Nanobody designs against a cytochrome P450

The target is a cytochrome P450 from flowering plants (Mesangiospermae).

Target sequence: MFVAGVDTMSLTLEWAFSLLVNNPDKLHKARSEIDSHVQGHVLDDSDLTNLPYLHCIIHETLRLYPAAPLLLPHASSEDCTVGGYNIPRGTILFTNIWGIHRDPKVWEEPTTFIPERFEDVHGEREMGIKFSPFGVGRRSCPGAGMSMRMLPLALGTLIQCFEWERVGREQVEMDEHSTGVTMPKAMPLVAMCKPRSNMVNALSQI

Starting nanobody, numbered sequentially: DVQLQASGGGSVQAGGSLRLSCVASQNLSLFLFLGWYRQVPGSQRERVALILLFLTLYAGSVEGRFTISRDNAKNSIYLQMNNLKPEDSAVYYCRALGLGDYWGQGTQVTVSS

This is the structural model for those sequences.
Amino acid sequence: MFVAGVDTMSLTLEWAFSLLVNNPDKLHKARSEIDSHVQGHVLDDSDLTNLPYLHCIIHETLRLYPAAPLLLPHASSEDCTVGGYNIPRGTILFTNIWGIHRDPKVWEEPTTFIPERFEDVHGEREMGIKFSPFGVGRRSCPGAGMSMRMLPLALGTLIQCFEWERVGREQVEMDEHSTGVTMPKAMPLVAMCKPRSNMVNALSQI
Amino acid sequence: DVQLQASGGGSVQAGGSLRLSCVASQNLSLFLFLGWYRQVPGSQRERVALILLFLTLYAGSVEGRFTISRDNAKNSIYLQMNNLKPEDSAVYYCRALGLGDYWGQGTQVTVSS
């Protein structure tokens, strides 16, 4: 299992912000949550447990735009049977989580950004195979726990500290470009940002 | 644990240039803020330049002359300092802040008139 440095996390943050600038009601809801729980300082790790909607945004972003849409390949350690097919030992297996996350039999409006679908779910365990952005079982990505802490910290800090606006009235392009194991945007995000006036003092303390 | 190793300081005449480097022992993706700070004896450490993910911020006294950058493949943070002035003389410290807060050991910059 590898961590592609900041590339994987930066890609997820870019997708998340693209979704949020296209859905300003969701952005405003996240900001309101942060403002009500974090006052006078740039949010930190200890604040994250009080920010469930922020985590819902991250989960829904990863549902729509998983960091590794086919997961890293695994070789089977023993002969086995999957879906009625015999799979010899050493067979290299890929999991199409992009397809699983978009299956209309599993997800209502599977291509629509609805963070609220995660508000009543208390952990990835309840979702099982349906939602597996980092894989399942004991061979899942070893950096998944760190990524799940850093993503909300980074996304939350950017929402808390800056005003974000689209350039013009057009939606941000959401097309994917497959470049191996990751799925970057076909068109980079371009947005306007400026520090929020109520956060200038807190930012100066960094 | 994370180690930051700063280098690239030295002596230079006013108007000259220097490039500071800071190598982290861990992937830079583990940090939210990456920055350069400076301190003269008897003063508080001041922020010179900061990277917050894809955003950069500069102190007004260095804007247009200094450029902060990162190279994730080398786990390195840089400060390109152009058109140096005697008031830029200080010990320069790199910082990486995220789930933890880590500082480099410092590198001396001396600008003579």

All structures and outcomes here are computed predictions, and none is an experimental measurement.

Design 1 is Leu30→Ile/Leu99→Met. The binder's Leu30 (CDR1) rests on target Met146, and Leu99 (CDR3) on target Asp45, Met146, Arg149 and Met150. We'd expect weaker binding than with the starting nanobody, which remains the current lead. Ile30 only grazes Met150, and Met99 keeps Met150 alone, so reduced coverage of this patch is the likely cost.

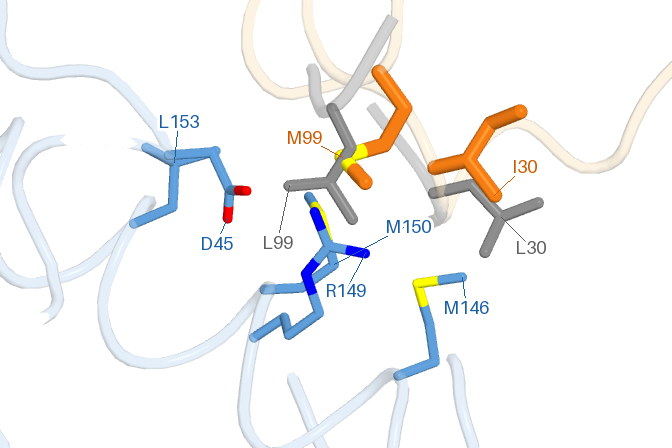
Leu30→Ile/Leu99→Met near target Met146, Arg149 and Met150, with old side chains gray, new ones orange and target residues blue. Throughout, dashed lines are the polar contacts of just the one model drawn; the text follows the consensus of the predictions, so the two can differ.

Design 2 is Leu32→Tyr/Leu50→Trp. Leu32 (CDR1) lies against the target's helical Leu153, Ala154 and Thr157, and Leu50 (CDR2) against target Ile206. Its predicted binding is judged far worse than the lead's. The model cannot place the binder reliably; either larger ring may crowd its site.

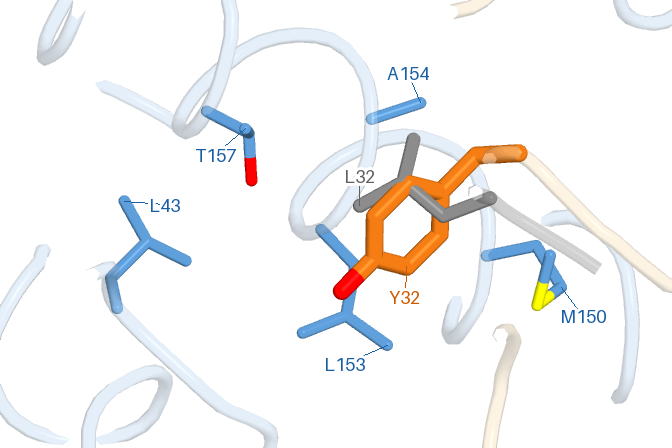
Leu32→Tyr beside target Leu153, Ala154 and Thr157.

Design 3 is Phe33→Met/Gly98→Gln. Phe33 (CDR1) touches target Thr157 and Ile206, while Gly98 (CDR3) skims target Leu153. All told, it is predicted to bind more weakly. Gln98 meets Leu153 and hydrogen-bonds to the target's Leu43 backbone, but Met33 loses Thr157, and binder Leu32, Leu52 and Leu97 also shed contacts. The looser packing probably outweighs the new bond.

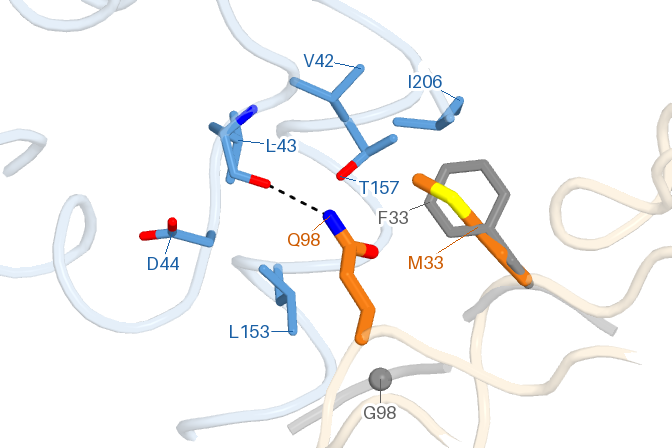
Phe33→Met/Gly98→Gln near target Leu43, Leu153, Thr157 and Ile206.

Design 4 is Leu30→Tyr/Phe33→Met, replacing CDR1 residues that contact target Met146 and Thr157/Ile206, respectively. The pair appears to strongly disfavor binding in the model. No dependable complex emerges. Met33 still allowed one in design 3, which casts suspicion on the bulky Tyr30 without isolating it.

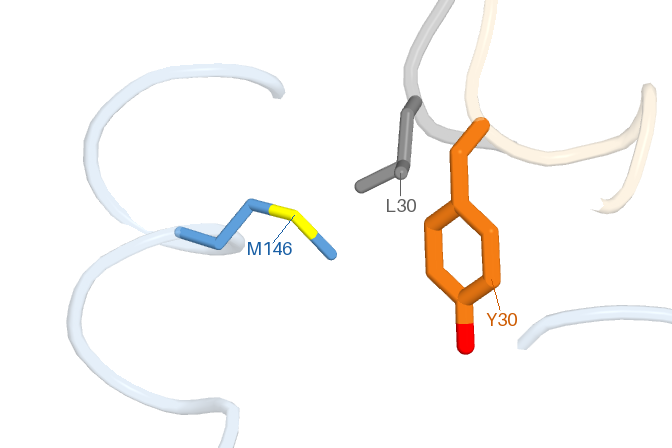
Leu30→Tyr beside target Met146.

Design 5 is Phe33→Gln/Leu53→Ile. Phe33 covers target Thr157 and Ile206, and Leu53 (CDR2) sits among target Leu13, Ala154 and Leu158. We'd expect much weaker binding than the lead's. The binder's placement is uncertain. Glutamine gives up a hydrophobic ring, and isoleucine branches close to the backbone, so either could spoil the fit.

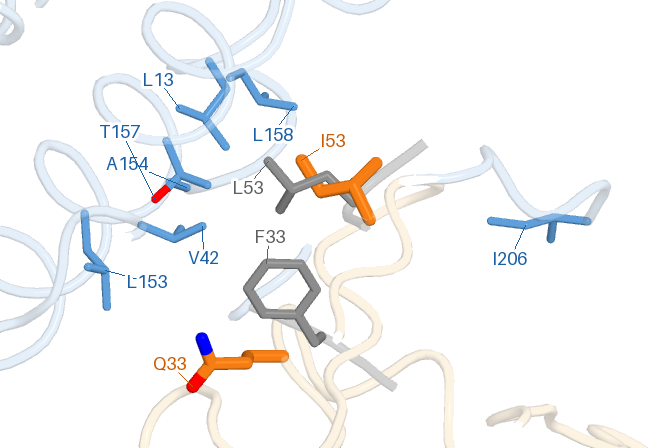
Phe33→Gln/Leu53→Ile near target Leu13, Ala154, Thr157, Leu158 and Ile206.

Design 6 is Phe31→Asp/Leu52→Pro. Phe31 (CDR1) brushes target Met150, and Leu52 (CDR2) nestles against target Thr157, Leu158 and Phe162. Against the lead, computed binding comes out far worse, with no trustworthy binding geometry. Proline may distort CDR2, while aspartate brings charge toward a nonpolar surface.

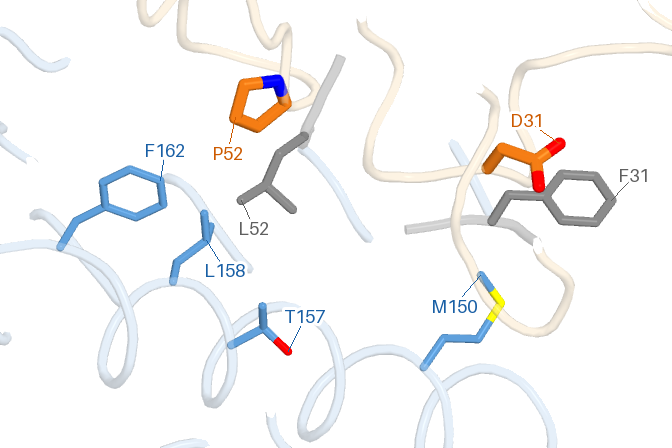
Phe31→Asp/Leu52→Pro near target Met150, Thr157, Leu158 and Phe162.

Design 7 is Leu52→Glu/Leu53→Val, changing the CDR2 leucines that together cover target Leu13, Ala154, Thr157, Leu158 and Phe162. Overall, it is predicted to bind much more weakly, and its position on the target is unresolved. Burying a carboxylate here would be costly, and valine may be too short to fill the neighboring space.

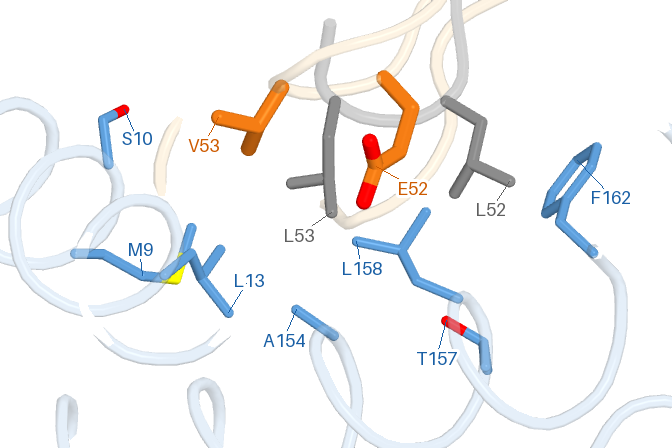
Leu52→Glu/Leu53→Val near target Leu13, Thr157, Leu158 and Phe162.

Design 8 is Leu32→Pro/Leu53→Tyr. Both leucines touch target Ala154, with Leu32 also reaching Leu153 and Thr157, and Leu53 reaching Leu13 and Leu158. Together, the edits appear highly unfavorable for predicted binding. The model finds no convincing arrangement. Proline could bend CDR1, or the tyrosine hydroxyl could lack a partner among the target's leucines.

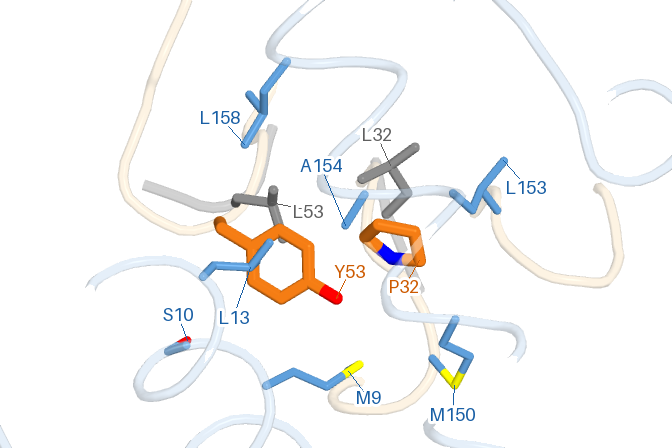
Leu32→Pro/Leu53→Tyr near target Leu13, Leu153, Ala154 and Leu158.

Design 9 is Leu55→Tyr/Leu97→Arg/Leu99→Ile. Leu55 (CDR2) contacts the target's strand residues Phe162 and Cys193, Leu97 (CDR3) contacts target Ile206, and Leu99 covers the patch around target Met150. We'd expect stronger binding, and this becomes the current lead. Tyr55 spans Phe162 and Pro195, while binder Phe54 picks up Cys193. Ile99 retains Arg149 and Met150, and Arg97 only brushes target Val42, Asp44 and Ile206. Broader aromatic coverage of the strands may help, though no edit is tested alone.

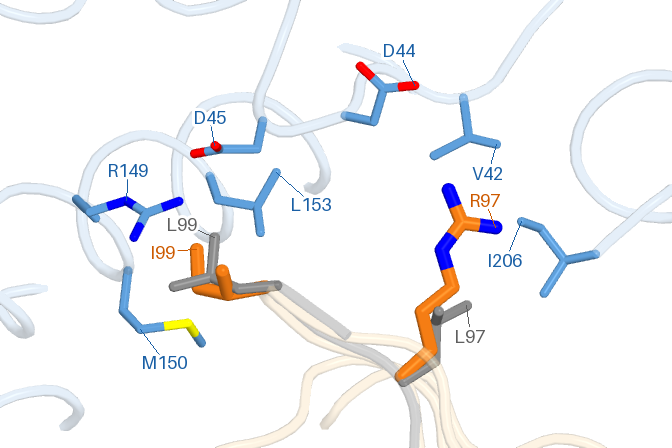
Leu97→Arg/Leu99→Ile near target Val42, Asp44, Arg149, Met150 and Ile206.

Design 10 is Phe33→Tyr/Leu50→Tyr. In the current lead, Phe33 touches target Val42, Thr157 and Ile206, and Leu50 touches Ile206. Its predicted binding is judged better, so both edits carry forward. Tyr33 keeps only Ile206. Tyr50 also lies against Ile206 and hydrogen-bonds to the target's Leu203 backbone, replacing a bond from the binder's framework Arg47. Binder Tyr55 and Leu57 gain target Leu203 and Ser204, respectively, suggesting a closer fit around the target's C-terminal end.

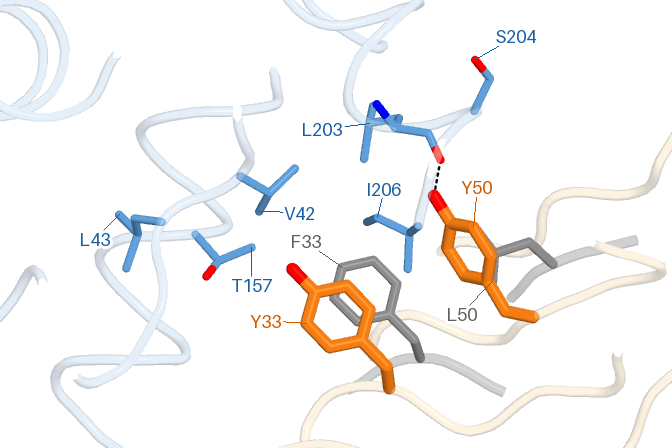
Phe33→Tyr/Leu50→Tyr near target Val42, Thr157, Leu203 and Ile206.

Design 11 is Leu32→Phe/Leu57→Thr/Gly98→Arg. Leu32 sits on target Leu153, Ala154 and Thr157, Leu57 (CDR2) meets target Ser204, and Gly98 skims target Met150 and Leu153. All told, it is predicted to bind far more weakly than the current lead. No reliable complex forms in the model. As in design 2, a ring at 32 may be too large, though Arg98 could also crowd the helix.

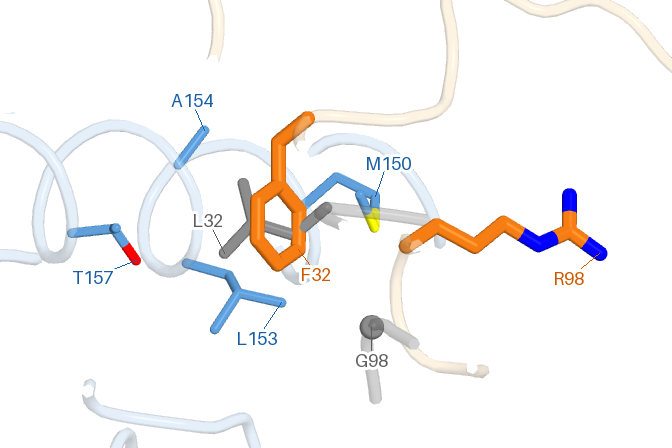
Leu32→Phe/Gly98→Arg near target Met150, Leu153, Ala154 and Thr157.

Design 12 is Phe31→Arg/Tyr50→Arg/Leu57→Tyr. Phe31 grazes target Met150, Tyr50 engages target Leu203 and Ile206, and Leu57 rests on target Ser204. The combination appears to strongly disfavor modelled binding. With the placement uncertain, contacts offer no explanation, but trading aromatic rings for flexible, charged chains plausibly hurts.

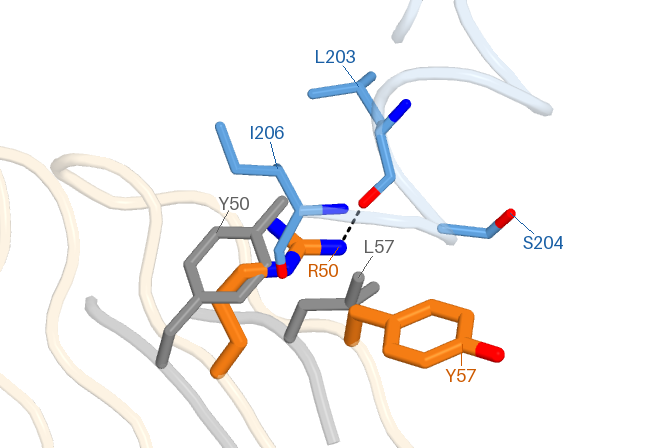
Tyr50→Arg/Leu57→Tyr near target Leu203, Ser204 and Ile206.

Design 13 is Tyr50→Leu/Tyr55→Leu, restoring the original CDR2 leucines. Tyr50 holds target Leu203 and Ile206, and Tyr55 covers target Phe162, Pro195 and Leu203. We'd expect weaker binding than the current lead's. Leu50 scarcely reaches Ile206, and Leu55 keeps only Phe162. Binder Arg47 shifts its backbone bonding from target Ser204 to Leu203 and Ile206, apparently without compensating. This supports the tyrosines as a pair.

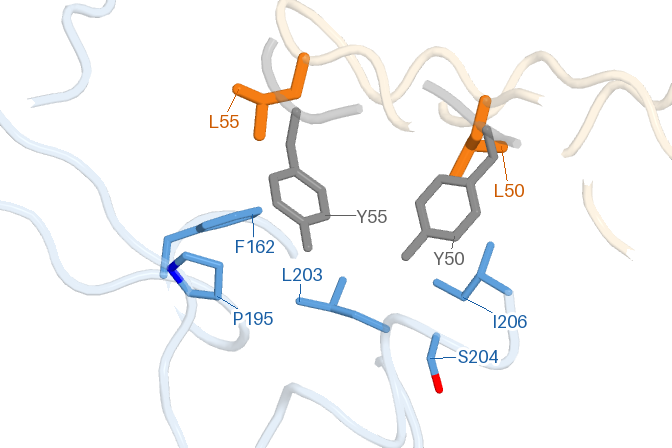
Tyr50→Leu/Tyr55→Leu near target Phe162, Pro195, Leu203 and Ile206.

Design 14 is Ser29→Asp/Leu53→Phe. Ser29 (CDR1) has no consistent target contact, and Leu53 now touches just target Leu158. Computed binding is judged better, making this the current lead. Phe53 reaches target Leu13 as well as Leu158, and binder Leu32 gains target Met150. Asp29 lands near the like-charged target Asp7, which does not explain a gain. Fuller hydrophobic filling by Phe53 is the likelier reason, though the edits are not separated.

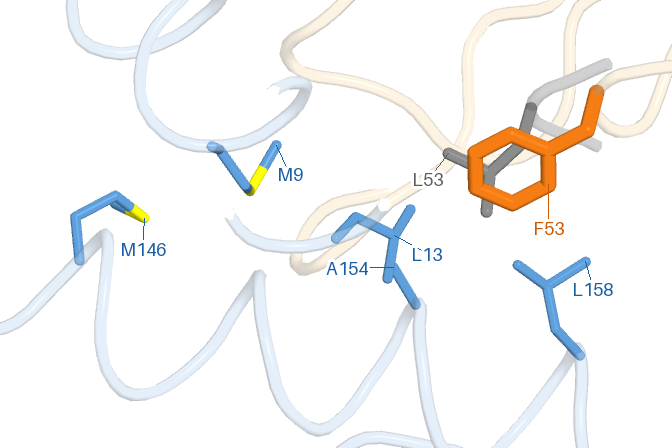
Leu53→Phe near target Leu13, Ala154 and Leu158.

Design 15 is Asp29→Trp/Leu32→Pro/Ile99→Thr. Asp29 lies near target Asp7, Leu32 contacts target Met150, Leu153 and Ala154, and Ile99 contacts target Asp45, Arg149 and Met150. Overall, it is predicted to bind much more weakly. Trp29 only grazes Met150, Pro32 only grazes Leu153, and Thr99 loses Asp45. Binder Phe53 also loses Leu13, and framework Tyr37 no longer rests against target Ile206. Lost hydrophobic contact along the helix is a likely cause.

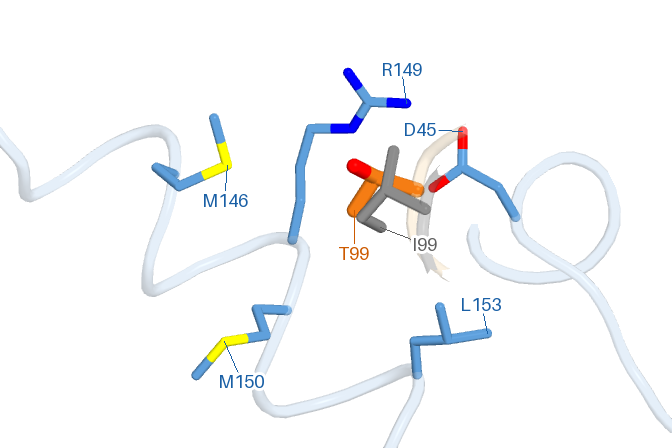
Ile99→Thr near target Asp45, Arg149 and Met150.

The best overall is design 14, with a confidently modelled interface and predicted binding far better than the start's. It carries Ser29→Asp/Phe33→Tyr/Leu50→Tyr/Leu53→Phe/Leu55→Tyr/Leu97→Arg/Leu99→Ile.

Final sequence: DVQLQASGGGSVQAGGSLRLSCVASQNLDLFLYLGWYRQVPGSQRERVAYILFFYTLYAGSVEGRFTISRDNAKNSIYLQMNNLKPEDSAVYYCRARGIGDYWGQGTQVTVSS

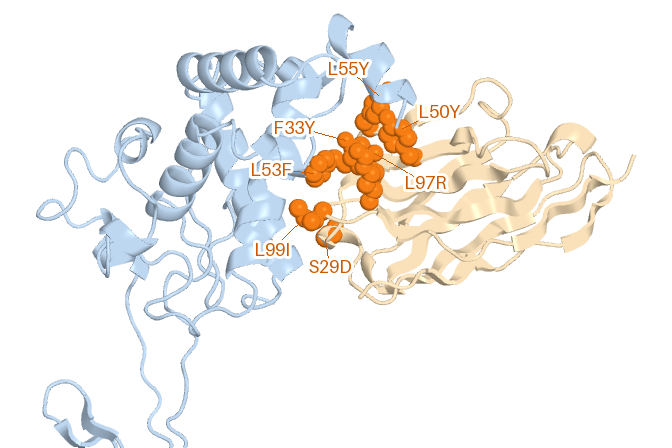
The final complex, with the target pale blue, the binder pale orange and side chains that differ from the start as orange spheres.

The predictions favor a largely hydrophobic binder surface. Against the target helix from Arg149 to Leu158, they favor leucine at binder positions 32 and 52, isoleucine or leucine at 99, and phenylalanine at 53, reaching toward target Leu13. The target's strands suit aromatic rings, with the unedited Phe54 against Phe162, Trp164 and Cys193, and Tyr55 against Phe162 and Pro195. The target's Leu203 to Ile206 end favors a ring at 33 and side chains that hydrogen-bond to its backbone: Tyr50 and framework Tyr37 and Arg47.

Every edit was made in combination, so the cautions are tentative. The predictions argue against rings or proline at 32, proline or charge at 52, and isoleucine, valine or tyrosine at 53. They also disfavor replacing Leu30 or Gly98, charge at 31, losing the ring at 33, tryptophan or arginine at 50, and methionine or threonine at 99.